User: Which surface of the target, mosquito odorant binding protein 6, does this 91-residue minibinder cover?

Target: MERFTFVILVLFLKLLGPSDGAMTMKQLKNSLEMMRKACAPKFKVDDASLNELTAGNFRSDPDPELKCYTVCIAQMAGTLTKKGEISLSKTTAQIDAMLPNEMKAFAKEAMTACKDAQAGYKETCDKIYYSVKCVAEFNKDALLFP

Starting binder: DLARVLEVRRTFLAIAEQPKSPAKIRGLEALLRLARRRLKAAGPDHKPELRFLIRLIKIQLIQNGADPNPDDGGAASNELEAIFADDDDDD

Computed backbone of the complex, before any changes:
Amino acid sequence: MERFTFVILVLFLKLLGPSDGAMTMKQLKNSLEMMRKACAPKFKVDDASLNELTAGNFRSDPDPELKCYTVCIAQMAGTLTKKGEISLSKTTAQIDAMLPNEMKAFAKEAMTACKDAQAGYKETCDKIYYSVKCVAEFNKDALLFP
Amino acid sequence: DLARVLEVRRTFLAIAEQPKSPAKIRGLEALLRLARRRLKAAGPDHKPELRFLIRLIKIQLIQNGADPNPDDGGAASNELEAIFADDDDDD
């Protein structure tokens, strides 16, 4: 009886529920793995360096290749303008559309706090790396970097 | 329209969970064609997610050993260029 009632309720919730835009954490992690596999081979980066970014640890003087890897990821995520700058409007749209609900508020808060971090840099790889570093330092839970 | 975007997303997530197979590749190719049609018709608020899904579909095609742009007349110079070929120039 409970299993039958539960199945009907789950089907009904699917019709009314999260169809409006949240990925599960598993779906997000799978998407991030796809992005890492596409980007990482193009740069002279090792798994240890990438795992540090995933842990939220962004060094002040990283290898240039690691900075440019972050540009590739940001491009995959659809957060950049054509000029290679972080777009607050594109990033907010992606957060609202795709990010798991438990991350949305943290991500928006961090992006707002860090919206100007790129302004101090001319090079795209610097703009993106130090913007993501700002987000990670603001709140590690706002970021799951592949 | 939101329903059109969610159709692409749901279909992609379902296909992405399948093991590597010729049927998965055909499904990804069909979904890429659908997603491109939806992108062309979509309002500006929905284009960013459709472009993201198109990039993921192409990554899945590459990882399954297929051409990420099967209907295009020429190959891109590298995988990243192929993945980003449907991106918009302006915000």
């Amino acid at each position: 009886m409970e299993r039958f009632t539960f199945v009907i309720l789950v089907l009904f919730l699917k019709l009314l529920g999260p169809s409006d835009g949240a990925m599960t954490m598993k779906q997000l992690k799978n998407s991030l793995e796809m992005m890492r596999k596409a980007c990482a081979p193009k740069f002279k980066v090792d798994d240890a360096s990438l795992n540090e970014l995933t842990a939220g640890n962004f060094r002040s003087d990283p290898d240039p290749e690691l900075k440019c890897y972050t540009v590739c990821i940001a491009q995959m995520a659809g957060t950049l303008t054509k000029k290679g700058e972080i777009s607050l409007s594109k990033t907010t749209a992606q957060i609202d559309a795709m990010l798991p609900n438990e991350m949305k508020a943290f991500a928006k808060e961090a992006m707002t706090a860090c919206k100007d971090a790129q302004a101090g840099y001319k090079e795209t790889c610097d703009k993106i790396y130090y913007s993501v570093k700002c987000v990670a330092e603001f709140n590690k839970d706002a970021l799951l970097f592949p | 329209d939101l329903a059109r975007v969610l159709e692409v997303r749901r279909t992609f997530l379902a296909i992405a969970e399948q093991p590597k197979s010729p049927a998965k590749i055909r499904g990804l190719e069909a979904l890429l064609r659908l997603a491109r049609r939806r992108l062309k018709a979509a309002g500006p608020d929905h284009k960013p997610e459709l472009r993201f899904l198109i990039r993921l579909i192409k990554i899945q095609l590459i990882q399954n050993g297929a051409d990420p742009n099967p209907d295009d007349g020429g190959a891109a110079s590298n995988e990243l260029e192929a993945i980003f070929a449907d991106d918009d120039d302006d915000d």

Model: It covers a mostly helical surface rich in methionine, including target M34, M76 and M98, with lysines such as K42 and K82 nearby. Binder helices 1, 3 and 4 supply most of the contacts. Every structure and binding outcome here comes from prediction, with nothing measured.

User: Binder L56, in helix 3, grazes target S31, M34 and M35. Does L56→Y give the target a stronger partner than the starting design?

Model: No, a far weaker one is predicted, so the start remains the current lead. The mutant has no reliable pose, but tyrosine may be too bulky for this spot.

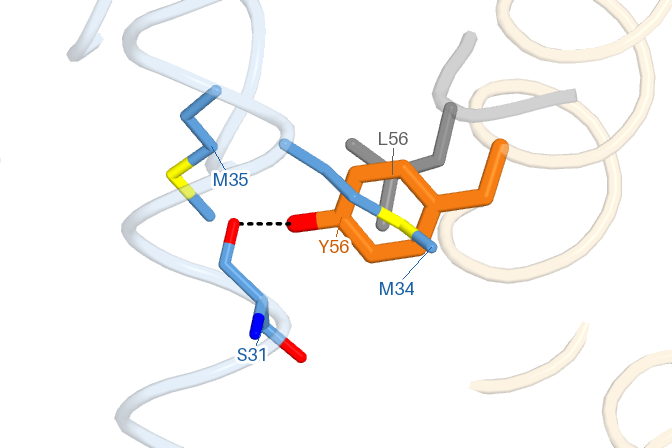
L56→Y beside target S31, M34 and M35, with the old side chain gray, the new one orange and target residues blue. The close-ups each come from a single predicted structure, whose polar contacts are dashed; the text follows the consensus of the predictions, so the two can differ.

User: In helix 3, E49 rests on target M98, and F52 on M76, A77 and M98. What do E49→D and F52→R do to affinity?

Model: They sharply reduce predicted affinity. The mutant cannot be placed with confidence. Putting a charge among methionines is plausibly costly, though the shorter aspartate may contribute.

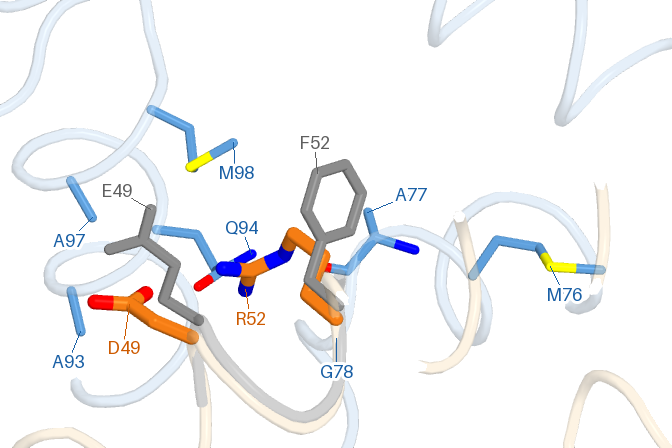
F52→R and E49→D, laid onto the earlier pose, near target M76, A77 and M98.

User: R9 in helix 1 touches target G21 and hydrogen-bonds to the A97 backbone, while loop residue D89 pairs with target K82. Is R9→Y with D89→Q an upgrade?

Model: No, it's a large predicted downgrade. There is no trustworthy pose to interpret. Both replacements remove a charged group that makes a polar contact, and either loss could matter.

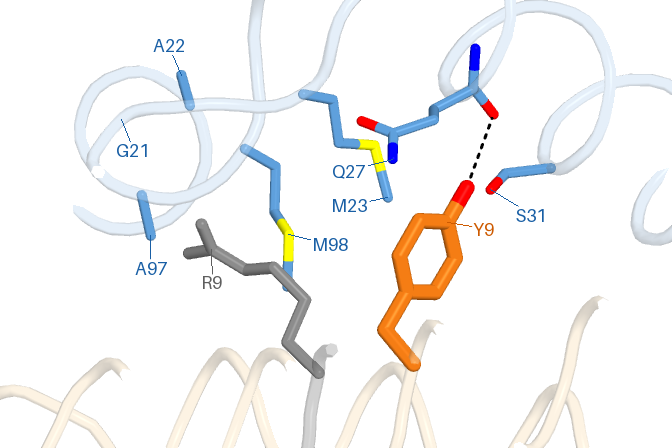
R9→Y near target G21, A22, M23 and A97.

User: D45 in helix 3 has no steady contact, and E79 in helix 4 forms a salt bridge with target K42. Would D45→E with E79→F bind any differently?

Model: Yes, more strongly in the prediction, and this becomes the current lead. E45 brushes target A97, and F79 lies against target K42 and M76. The pose shifts, with binder R9 trading target G21 and A97 for M23. Added nonpolar packing may help, but neither replacement can take sole credit.

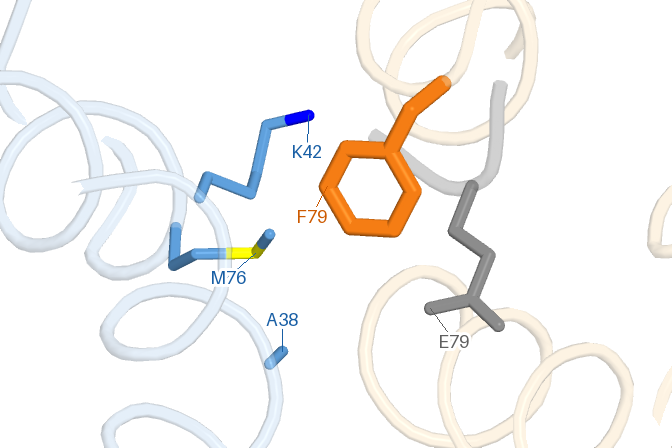
E79→F beside target A38, K42 and M76.

User: In helix 4, binder L80 now skims target Q75, and I83 sits on target M76. Are L80→F and I83→L tolerated without loss of affinity?

Model: Yes, with predicted affinity about unchanged, so the current lead stays. F80 reaches target C72 and Q75, and L83 keeps the M76 contact. These positions seem to allow some variety in nonpolar shape.

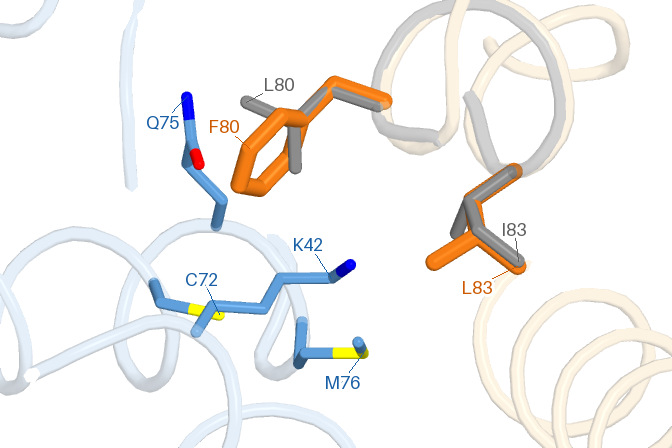
L80→F and I83→L near target C72, Q75 and M76.

User: In helix 3, Q60 lightly touches target M34, and Q63 grazes M34, K37 and A38. What happens to binding with Q60→M and Q63→E?

Model: Predicted binding gets much weaker. M60 settles against target M34, and E63 only brushes K37. Binder L2 loses target G21, and binder P48 loses A93 and Q94, so the local packing may come at a cost elsewhere.

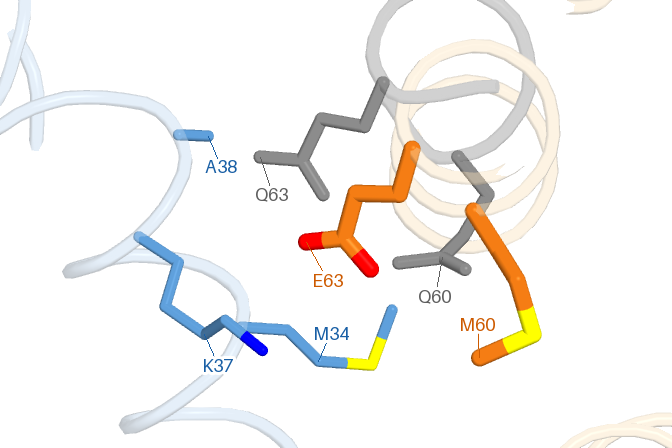
Q60→M and Q63→E beside target M34, K37 and A38.

User: L13 in helix 1 rests on target Q27. Does L13→F, together with Q63→E at that lightly engaged helix 3 position, make a stronger partner?

Model: Yes, a stronger one is predicted, and both replacements join the current lead. F13 spans target M23, Q27 and N30, while E63 forms a salt bridge with target K37. The ring probably covers surface that leucine cannot reach. Since Q63→E appears in both mutants, Q60→M is the likelier cause of the previous loss.

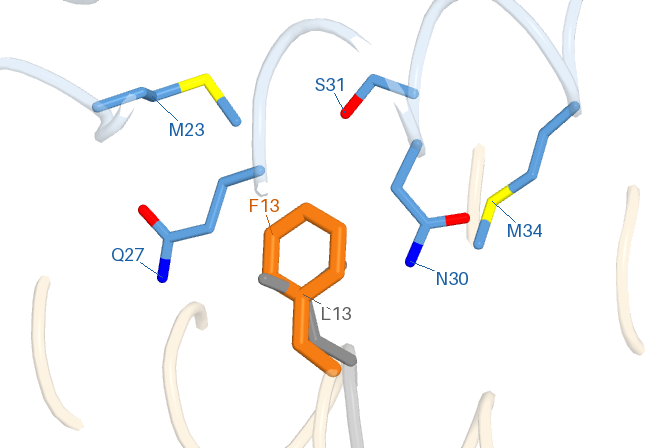
L13→F beside target M23, Q27 and N30.

User: Binder Q60 now lies against target M34. What does Q60→H alone do to affinity?

Model: It reduces computed affinity. H60 makes only glancing contact with M34, and binder P48 loses its backbone hydrogen bond to target Q94. The rigid ring may fit less well than flexible glutamine.

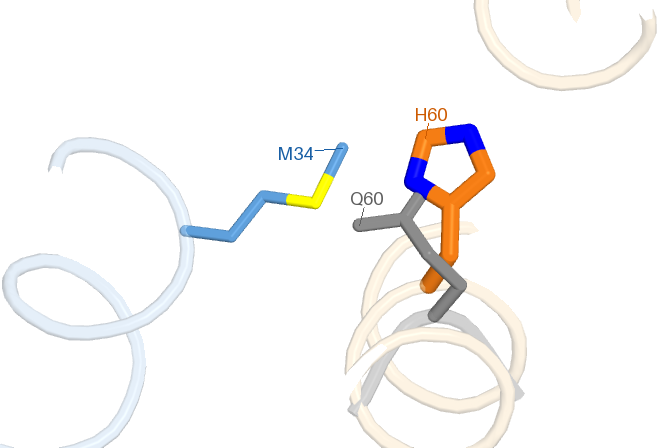
Q60→H beside target M34.

User: Binder F13 covers target M23, Q27 and N30, and F79 covers target A38, K42 and M76. Is F13→L with F79→D an upgrade?

Model: No, it's a predicted downgrade. L13 retains only Q27, and D79 finds no steady partner. Both sites give up aromatic packing, so this mutant alone cannot show which matters.

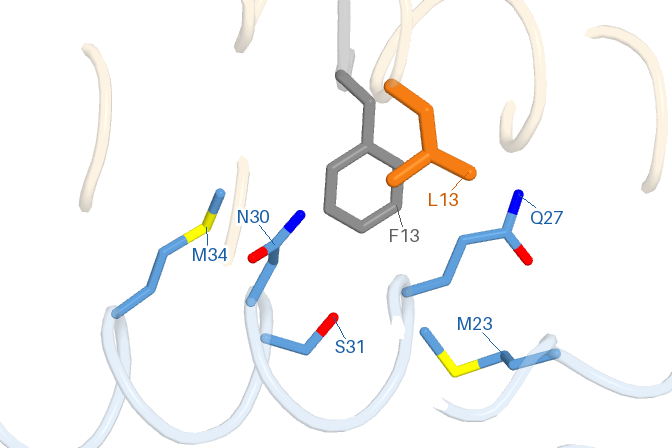
F13→L near target M23, Q27 and N30.

User: Binder L56 now sits against target S31 and M34, with F79 still on A38, K42 and M76. Would L56→F with F79→I bind any differently?

Model: Yes, far more weakly by prediction. F56 adds target M35, but I79 has no steady contact, and binder P48 comes away from target Q94. As with tyrosine, a ring at 56 may be too large, although the isoleucine could share the blame.

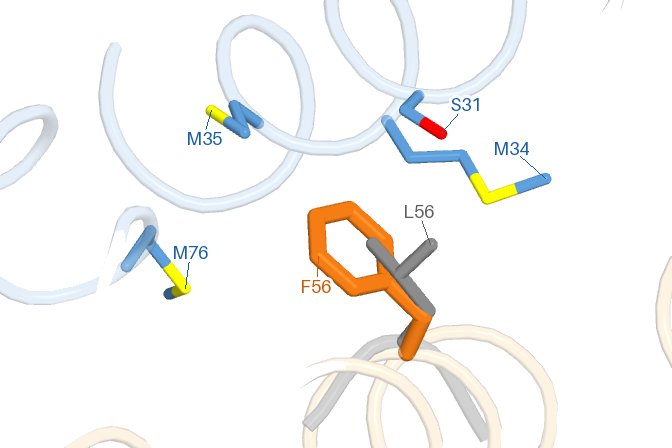
L56→F among target S31, M34, M35 and M76.

User: Binder E45 just reaches target A97, and F13 lies across M23, Q27 and N30. Are F13→Y and E45→P tolerated without loss of affinity?

Model: No, modelled affinity is lost. Y13 keeps that packing and adds hydrogen bonds to target S31 and the Q27 backbone, while P45 still brushes A97. Proline may disturb helix 3, where P48 loses its bond to target Q94, or the new bonds may not repay stripping water from the hydroxyl.

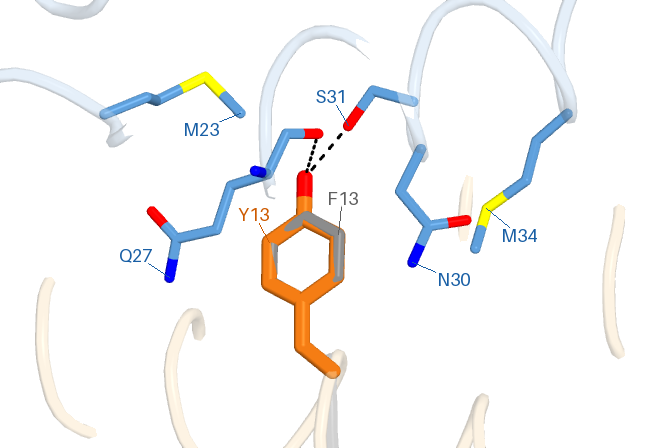
F13→Y beside target M23, Q27, N30 and S31.

User: What happens if we swap that same ring out with F13→Q, and add I83→W where isoleucine touches target M76?

Model: Binding is expected to get much weaker. Q13 hydrogen-bonds to target Q27 but gives up M23 and N30. W83 spreads over target A38, K42 and M76, while binder F79 and F84 lose M76. Tryptophan may be crowding out its neighbours, compounding the loss of the ring.

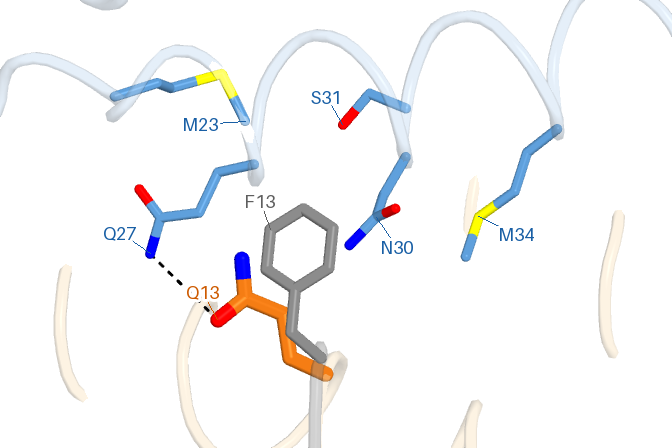
F13→Q near target M23, Q27 and N30.

User: Binder F79 still contacts target A38, K42 and M76. Does F79→D by itself give the target a stronger partner?

Model: Yes, a stronger one is predicted, and it becomes the current lead. D79 forms a salt bridge with target K42, binder L80 gains target K42 and C72, and binder I59 gains M34. A smaller side chain may let helix 4 settle better. This mutant differs from the weaker F13→L and F79→D pair only at 13, which shows phenylalanine is favored over leucine there.

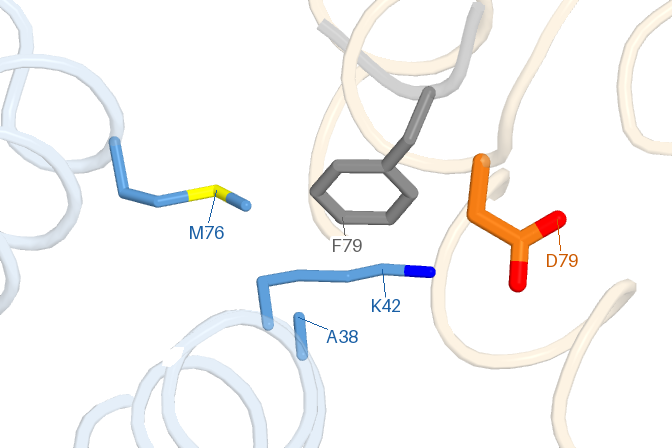
F79→D beside target A38, K42 and M76.

User: Given that salt bridge to target K42, what does D79→N do to affinity?

Model: It leaves predicted affinity essentially alone, and the current lead keeps D79. N79 has no steady contact, so the bridge appears dispensable. Being small and polar may count for more here than being charged.

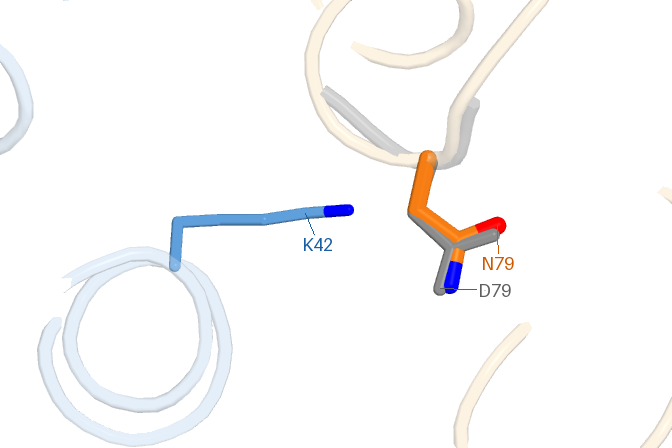
D79→N near target K42.

User: Binder F52 now nestles against target S31, M35, A77 and M98, and F13 against M23, Q27 and N30. Is F13→I with F52→L an upgrade?

Model: No, it's a large predicted downgrade. I13 keeps only Q27, L52 keeps only M98, and the salt bridge to target K42 disappears. Smaller side chains probably leave surface uncovered, though their shares of the loss are not separated here.

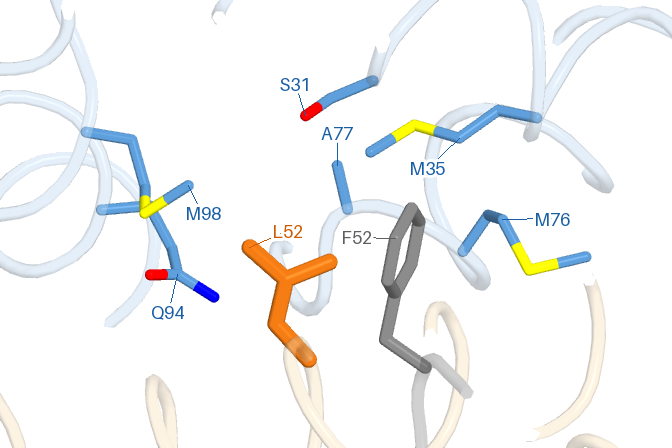
F52→L among target S31, M35, A77 and M98.

User: With binder F13 on that same patch and Q60 on target M34, would F13→Q with Q60→L bind any differently?

Model: Yes, more weakly in the prediction. Q13 again holds only target Q27, and L60 maintains the M34 contact. Binder R9 loses target M23, and binder L56 loses S31. The missing ring is a likely cause, but the leucine's own effect is unknown.

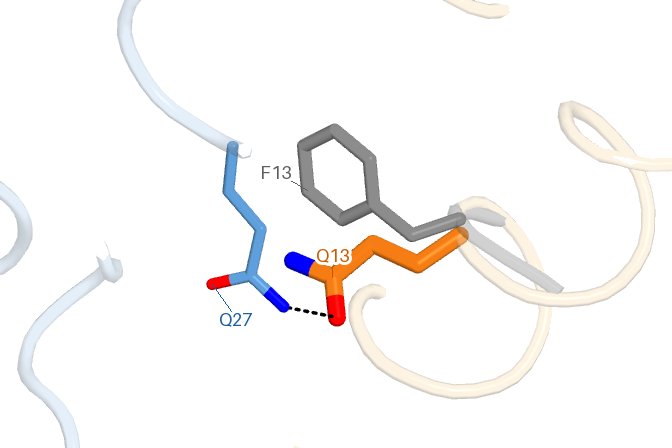
F13→Q beside target Q27, with the old binder laid onto the new pose.

User: D91, at the binder's tail, touches target T81 and forms a salt bridge with K90. Is D91→S tolerated?

Model: Yes, with computed affinity about unchanged, and the current lead stays. S91 holds neither contact. An exposed charge pair on a flexible end probably contributes little, since water competes for both partners.

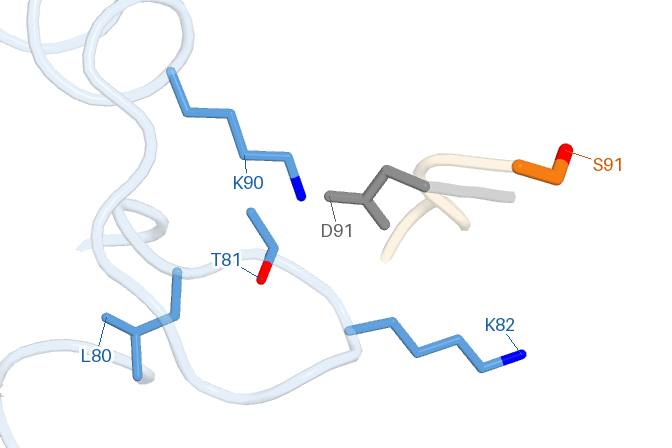
D91→S near target T81, K82 and K90.

User: Binder D89 makes a backbone hydrogen bond to target K82, and F52 contacts S31, M35, A77 and M98. What happens with F52→L and D89→A?

Model: Nothing really; predicted binding is roughly unchanged, and neither replacement is kept. A89 has no steady contact, and L52 holds only M98. Binder L56 picks up target M35, which may compensate. This points toward F13→I as the main problem in the earlier pairing with F52→L.

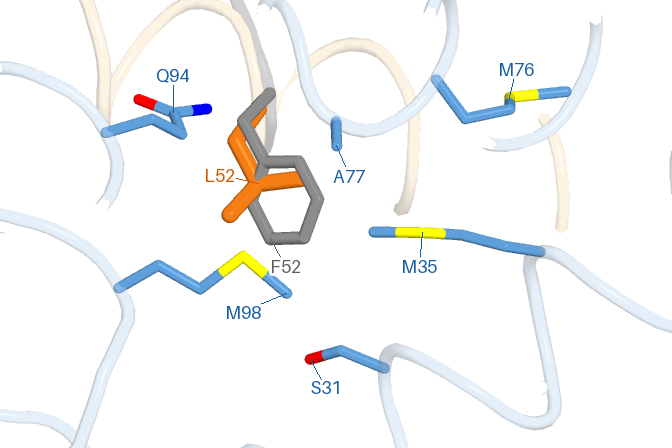
F52→L near target S31, M35, A77 and M98.

User: I59 in helix 3 rests on target M34, A38 and M76, and F52 has the contacts just described. Do F52→I and I59→H make a stronger partner?

Model: No, a weaker one is predicted. I52 retains target A77 and M98. H59 hydrogen-bonds to the target M34 backbone and touches M34, K37 and A38, but leaves M76. A polar ring may suit this nonpolar patch poorly, though reduced packing at 52 could also contribute.

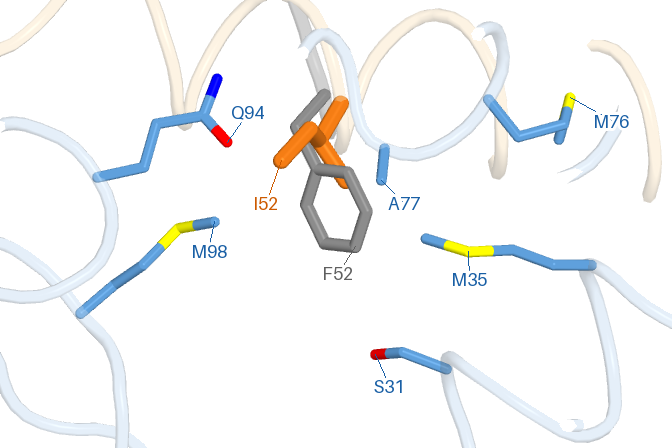
F52→I among target S31, M35, A77 and M98.

User: Which design comes out best overall?

Model: The current lead, which carries L13→F, D45→E, Q63→E and E79→D relative to the start. It is predicted to bind far better than the starting design, with a confidently modelled interface.

Final binder: DLARVLEVRRTFFAIAEQPKSPAKIRGLEALLRLARRRLKAAGPEHKPELRFLIRLIKIQLIENGADPNPDDGGAASNDLEAIFADDDDDD

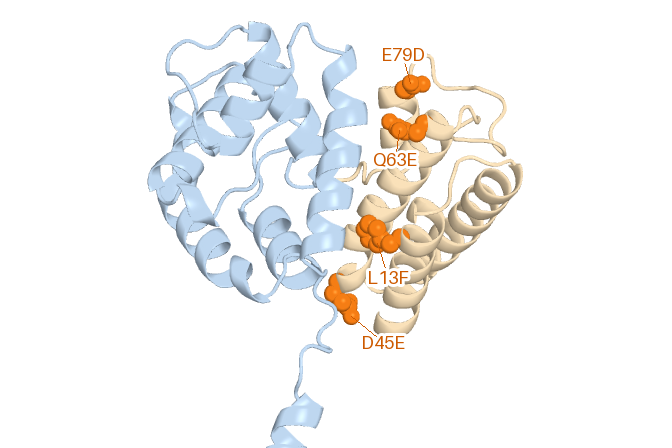
The whole final complex, with the target pale blue, the binder pale orange and side chains that differ from the start as orange spheres.

User: What does this target want from a binder?

Model: The predictions favor well-fitted nonpolar coverage of its methionines. The clearest preference is phenylalanine at binder position 13, across target M23, Q27 and N30. In helix 3, they favor L56 and I59 around target M34, glutamine at 60, and a nonpolar residue at 52 against target M98, where leucine can stand in for phenylalanine in at least one setting. In helix 4, nonpolar residues at 80, 83 and 84 cover target C72, Q75 and M76, while 79 does best with a small polar side chain, aspartate or asparagine.

Binder R9 hydrogen-bonds to the backbone of target G21 and A22, though its contribution is never isolated, nor are those of E45 and E63. The tail contacts at 89 and 91 appear dispensable.

The predictions disfavor losing the ring at 13, and placing tyrosine at 56 or histidine at 60. From paired replacements, and so with less certainty, they also argue against tyrosine at 9, proline at 45, arginine at 52, phenylalanine at 56, histidine at 59, methionine at 60 and tryptophan at 83. Several of these add local contacts while others disappear, so judge a replacement by its effect on the whole predicted interface.